ORF029 poses a problem of mixed chemistry: the site combines a long helical stretch, where leucines and isoleucines alternate with glutamines and charged residues, with nonpolar strand residues and loops that expose backbone groups. A binder has to cover the greasy patches while finding partners for the polar groups between them. No binding was measured here, and every structure and outcome described comes from computational prediction.

Target sequence: MIIEKVVYNIDNGQPFLVSLNEEGESIYPDFEYTETPIPEGIYQPIYFDVENNKWIGSTREEYESSLEETHQSGVDKDKIISDLTIQLAAQQDDITNLKELTASLSLALAQIQGGISNEV

Starting design, a two-helix minibinder of 64 residues: QSLYEQALEAVLGSERRMQNIASLVEELRKDGENAVLAQDIDQINRKIFEKRVEAMLEFQKALS

Each mutant is built on and compared with the baseline, the best design up to that point. Edits are always in the binder.

The first mutant combines E27W and E50F. Binder E27 only grazes target V75 and I80, while E50 rests on target Y8 and hydrogen-bonds to it. The pair is strongly disfavored by the calculation. W27 covers target V75 and I80 and makes a backbone hydrogen bond to Q72, but F50 nearly leaves target Y8. The lost polar contact may outweigh the added surface, though the edits are not separated.

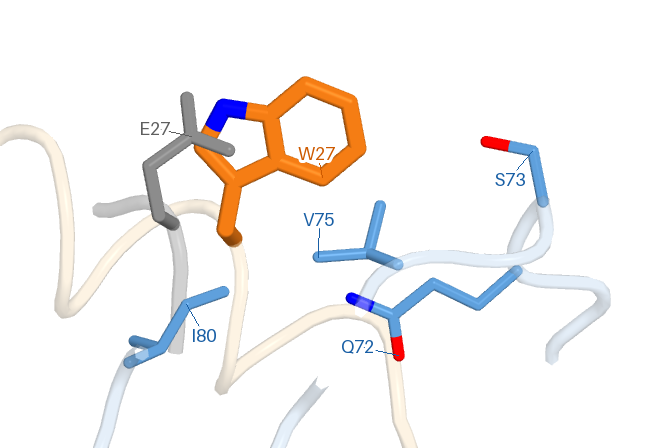
E27W near target Q72, V75 and I80, with the old side chain gray, the new one orange and target residues blue. Throughout, dashed lines are the polar contacts of just the one model drawn; the text counts only contacts that most of the models share.

S14G and F59H alter a serine that hydrogen-bonds to target Q91 and a phenylalanine lying across target L98, L101, T102 and L105. The calculation weighs heavily against this mutant. G14 loses hold of the target, and H59 bonds to the target T102 backbone and keeps L105 but gives up L98 and L101. Both the missing hydroxyl and a more polar ring among leucines could contribute.

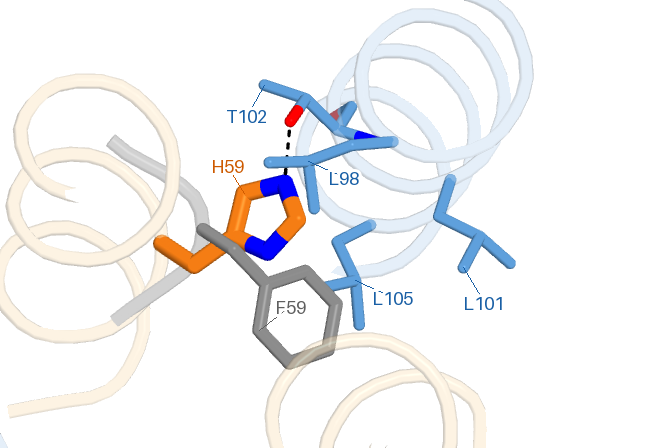
F59H with target L98, L101, T102 and L105.

Next come N34Y and Q39D. Binder N34 skims target K77 and I81; Q39 touches target Y43 and Y63 and bonds to the I42 backbone. This combination is favored and becomes the baseline. Y34 now lies against target K77 and I81, while D39 keeps both tyrosines and moves its hydrogen bond to the target Q44 backbone. A ring plausibly suits those aliphatic surfaces, and a short carboxylate the loop, but neither edit can be credited alone.

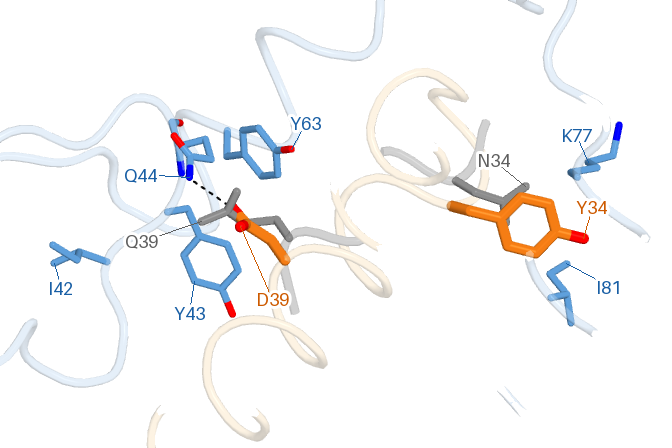
Q39D and N34Y with target I42, Y43, Q44, Y63, K77 and I81.

F59K replaces the ring that, in this baseline, contacts target L105. The calculation disfavors it. K59 finds no lasting partner, and binder A55 loses target L98 as other contacts rearrange. As with histidine, a polar side chain seems a poor match for this leucine-rich stretch.

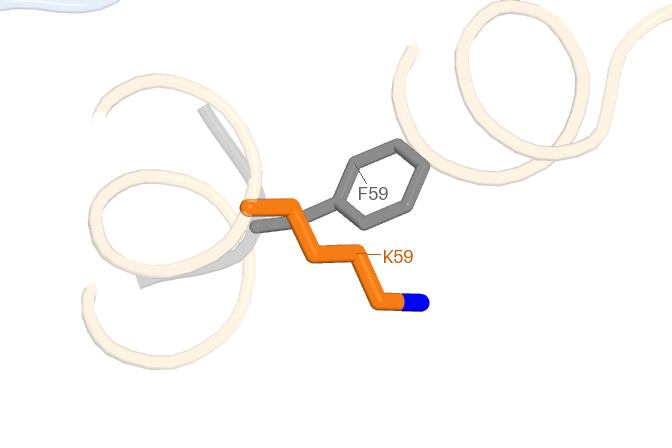
F59K, with the old binder laid onto the new pose and no target residue near enough to draw.

E27K reverses the charge of a residue at the fringe of target I80. The edit is disfavored. K27 does not engage the target, and binder E15 and A35 lose target L17 and Y63, respectively. So faint an original contact does little to explain the result.

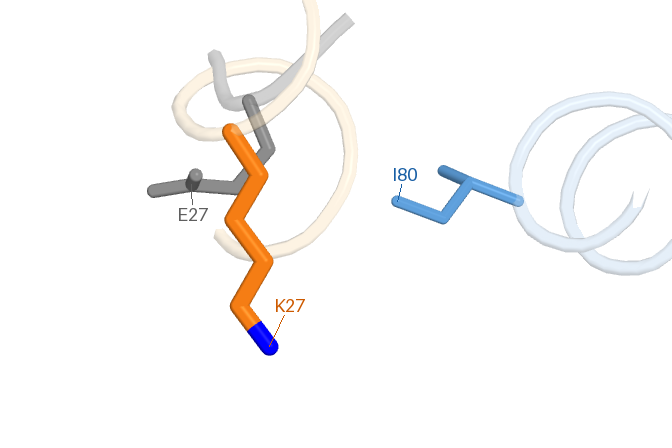
E27K beside target I80.

Another mutant joins I21L, D40R, Q43R and F49W. Binder I21 touches target Q87, D40 bonds to target Y43 and pairs with R60, Q43 bonds to the target G41 and I42 backbone, and F49 sits on target V6, P15 and L17. The set is sharply disfavored. No reliable binding mode emerges, so new contacts cannot be read. Placing an arginine opposite target R60 is one likely liability.

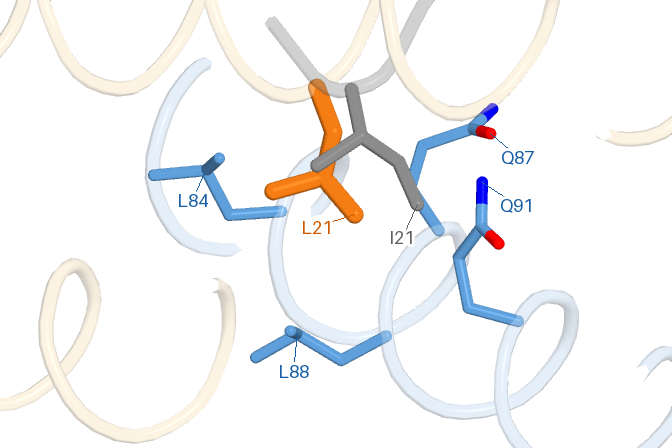
I21L with target L84, Q87, L88 and Q91.

I44L changes a residue that has no persistent contact with the target. The calculation favors it, and it is carried forward. L44 just reaches target L88, and binder E15 gains a hydrogen bond to the target L17 backbone. Leucine branches farther from the backbone and suits helices better than isoleucine, which may matter as much as the light new contact.

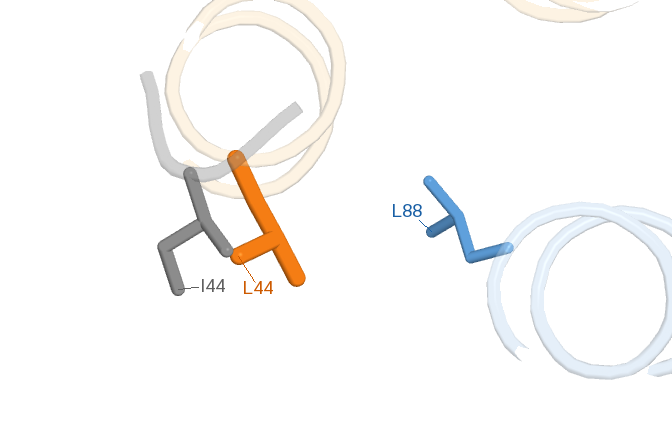
I44L beside target L88.

D39Q and I48A are made together. Binder D39 sits among target Y43, Q44 and Y63, bonded to the Q44 backbone, and I48 leans on target Q91. The result is strongly disfavored. Q39 returns to the target I42 backbone, A48 still touches target Q91, and binder S14 loses its bonds to that glutamine. This fits a preference for aspartate at 39, although the smaller residue at 48 could also be responsible.

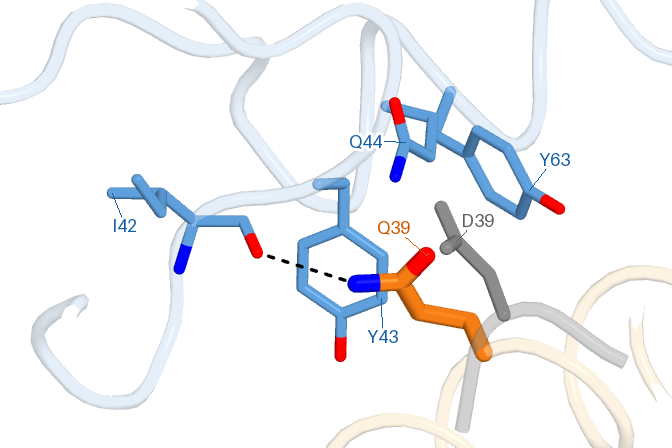
D39Q with target I42, Y43, Q44 and Y63.

R29F, E33S, D39E and I48Q follow. Binder R29 and D39 both contact target Q44, E33 has no regular partner, and I48 meets target Q91. Again the calculation is far less favorable. F29 only brushes target Y63, S33 stays free, Q48 remains on target Q91, and E39 keeps the tyrosines without Q44. The longer acid may overshoot the loop, but the binder S14 bonds to target Q91 also vanish, leaving the cause open.

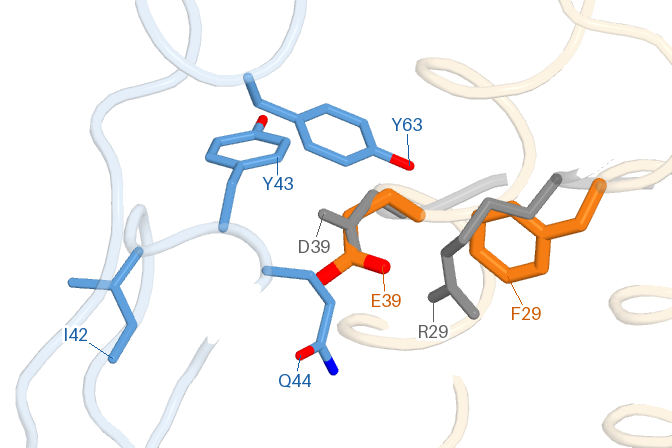
D39E and R29F with target I42, Y43, Q44 and Y63.

L8M, E15L, I21T and R46N span both helices. Binder L8 covers target M1 and I3, E15 bonds to the target L17 backbone, I21 lies on target L84, Q87 and L88, and R46 on target P15 and I38. Together they are heavily disfavored. M8 keeps its partners, but L15 loses the hydrogen bond, T21 retains only target Q87, and N46 scarcely reaches target Y8 and P15. Shorter, polar residues at 21 and 46 probably leave nonpolar surface uncovered.

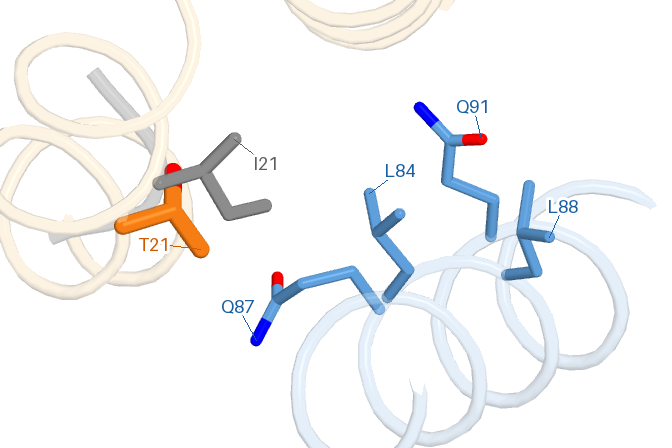
I21T with target L84, Q87, L88 and Q91.

D39Y is paired with E58D, changing the aspartate at target Y43, Q44 and Y63 and a glutamate that grazes target T102. The calculation disfavors this mutant by a wide margin. Y39 reproduces the aspartate's contacts, hydrogen bond included, while D58 drifts out of reach. Local contacts explain little; farther away, binder V11 loses target I3 and S14 loses target Q91, suggesting a shifted binder.

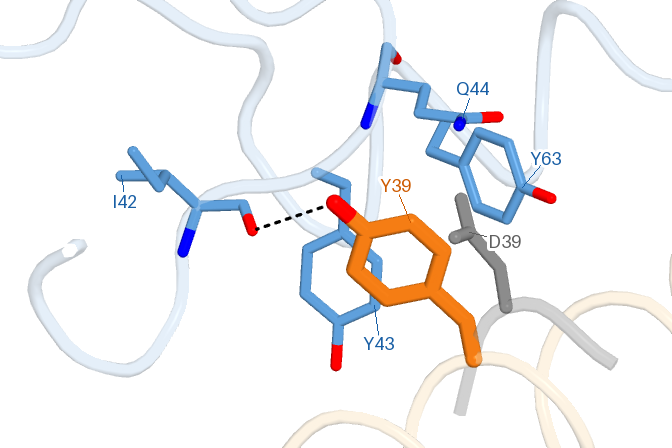
D39Y with target I42, Y43, Q44 and Y63.

A35V enlarges an alanine nestled against target Y63 and L67. This edit is strongly disfavored. V35 touches the same residues, yet the distant contacts of binder V11 with target I3 and S14 with target Q91 are lost. The space may be too tight for a branched side chain, which would lever the binder out of position.

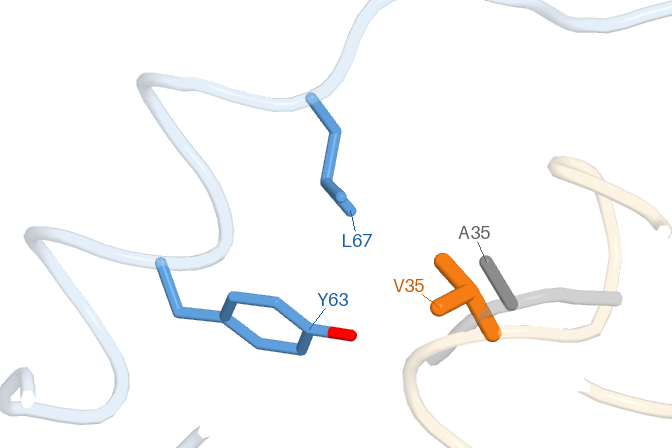
A35V against target Y63 and L67.

Y4F and I48L modify a tyrosine bonded to the target M1 backbone and the isoleucine beside target Q91. The pair fares much worse in the calculation. F4, lacking the hydroxyl, hardly meets target M1; L48 adds target I95, but binder S14 separates from target Q91. The extra nonpolar contact apparently cannot compensate for the lost hydrogen bonds.

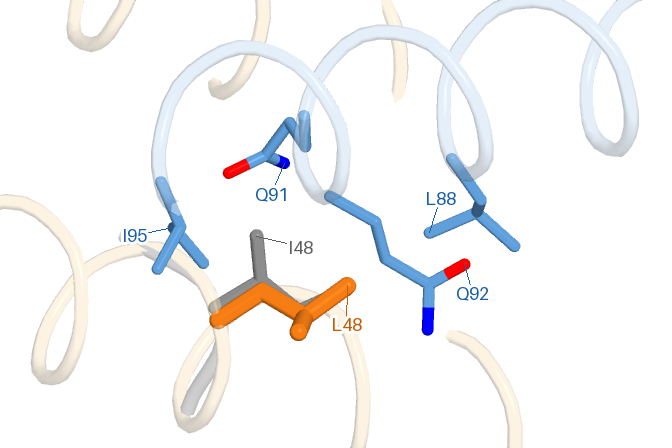
I48L with target L88, Q91, Q92 and I95.

L63A trims a residue in marginal contact with target L105. The calculation is essentially indifferent, and the baseline stands. A63 is just as marginal, so this end of the binder seems to need little bulk.

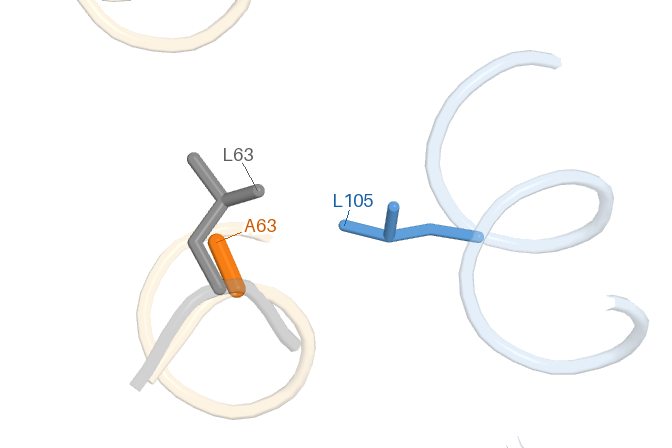
L63A near target L105.

A55T alters an alanine facing target L98 and K99. It is disfavored by the calculation. T55 contacts target T102 instead, and binder V11 and S14 again lose target I3 and Q91. As at 35, a branched residue may not fit where a methyl group allows close approach.

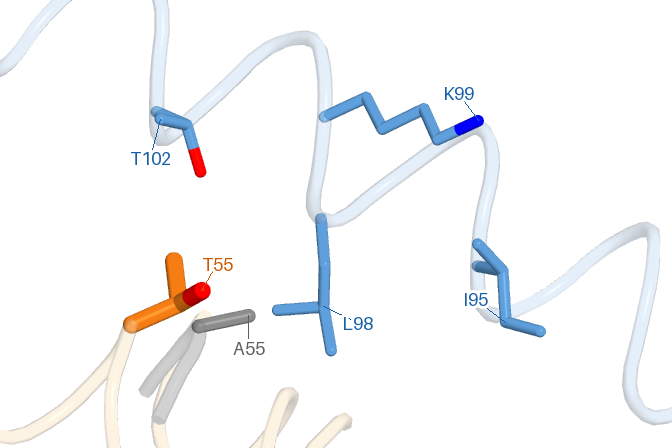
A55T with target I95, L98, K99 and T102.

R17K, E33G, Q43E and R46K come as a group. Binder R17 spans target Q87, A90 and Q91 and pairs with D94, E33 is unengaged, Q43 bonds to the target G41 and I42 backbone, and R46 covers target P15 and I38. The group is strongly disfavored. K17 keeps only target Q91 and the salt bridge, G33 touches nothing, E43 meets target E40 and loses the I42 bond, and K46 adds a bond to the target G13 backbone. Reduced coverage, neighboring acids and a helix-loosening glycine are all possible causes.

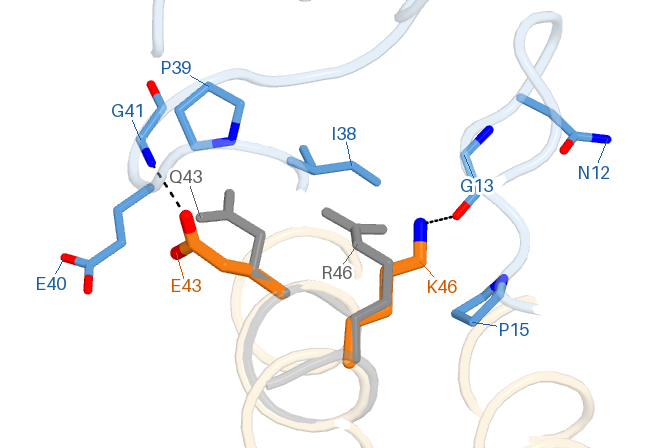
R46K and Q43E with target G13, P15, I38, E40 and G41.

E33Y and D39Y put tyrosines in place of the free glutamate and the aspartate bonded to the target Q44 backbone. The calculation comes down firmly against them. Y33 reaches target H71, and Y39 stays on target Y43, Q44 and Y63 without the hydrogen bond; binder E15 also loses target L17. Both tyrosine mutants at 39 are consistent with a site unsuited to bulk, though neither isolates it.

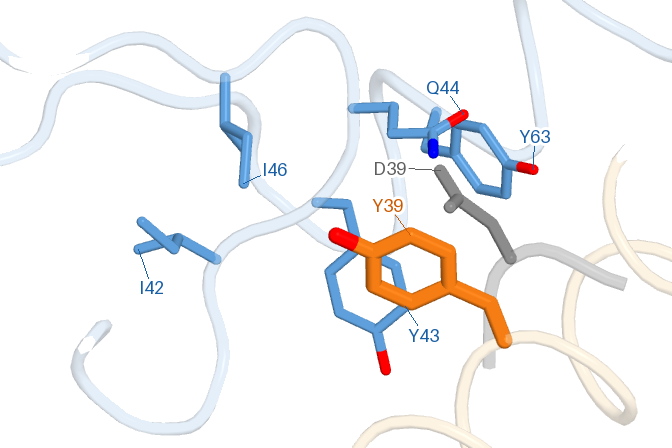
D39Y with target I42, Y43, Q44, I46 and Y63.

A10I, V11L, R52N and L63A are then combined. Binder A10 makes no sustained contact, V11 touches target I3, R52 lies along target D94 and I95, and L63 skims target L105. This mutant is favored by the calculation and becomes the baseline. I10 reaches target D94, N97 and L98, L11 bridges target I3 and L17, and N52 touches target I95 and bonds to the backbone of Q91 and I95. A63 remains peripheral. Since L63A alone was neutral, the gain probably comes from the other edits, perhaps through fuller nonpolar coverage.

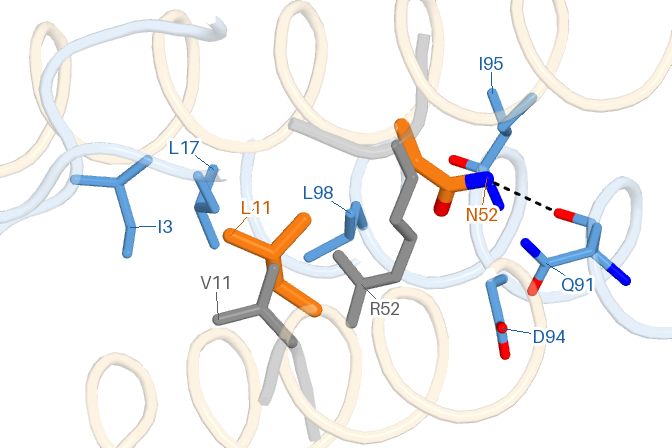
R52N and V11L with target I3, L17, Q91, D94, I95 and L98.

F49K substitutes a lysine for the ring seated on target P15 and L17. The edit is severely disfavored. The model no longer places the binder with confidence, which suggests that this nonpolar patch is an anchor and cannot accommodate a charge.

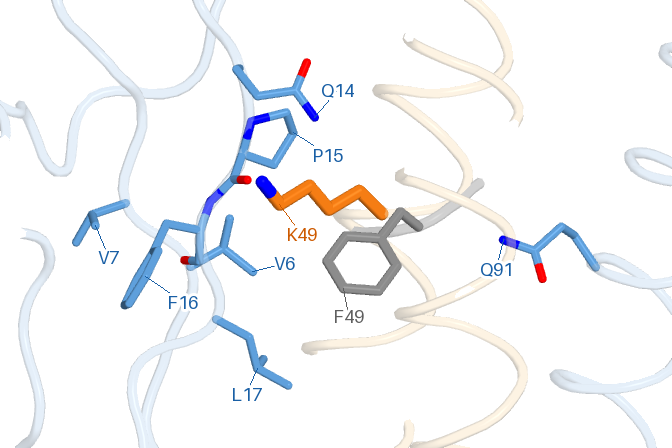
F49K laid onto the earlier design's pose, with target V6, Q14, P15, F16, L17 and Q91.

The best design overall carries A10I, V11L, N34Y, Q39D, I44L, R52N and L63A. The calculation strongly favors it over the start and predicts its interface with confidence.

Final design: QSLYEQALEILLGSERRMQNIASLVEELRKDGEYAVLADDIDQLNRKIFEKNVEAMLEFQKAAS

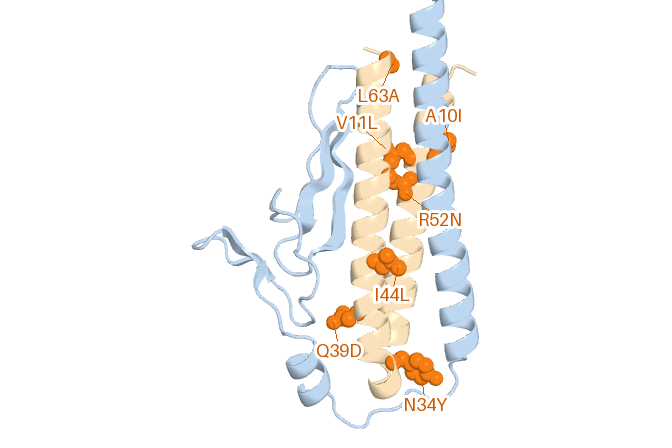
The whole final complex, with the target pale blue, the binder pale orange and side chains that differ from the start as orange spheres.

The predictions favor nonpolar anchors: binder F49 on target P15 and L17, F59 on target L101, T102 and L105, and leucine at 44 near target L88. Close approaches call for alanine at binder positions 35 and 55. With support only from combined edits, the favored pattern also includes aliphatic residues at binder 10, 11 and 21, tyrosine at 34, aspartate at 39 and asparagine at 52. Among polar contacts, the bonds from binder S14 to target Q91 look most worth preserving, since they disappear in many disfavored mutants, and binder D40 complements target Y43 and R60. The predictions argue against lysine at binder 27, 49 or 59, against branching at 35 or 55, and against gaining local contact at the cost of the fit along the rest of the interface.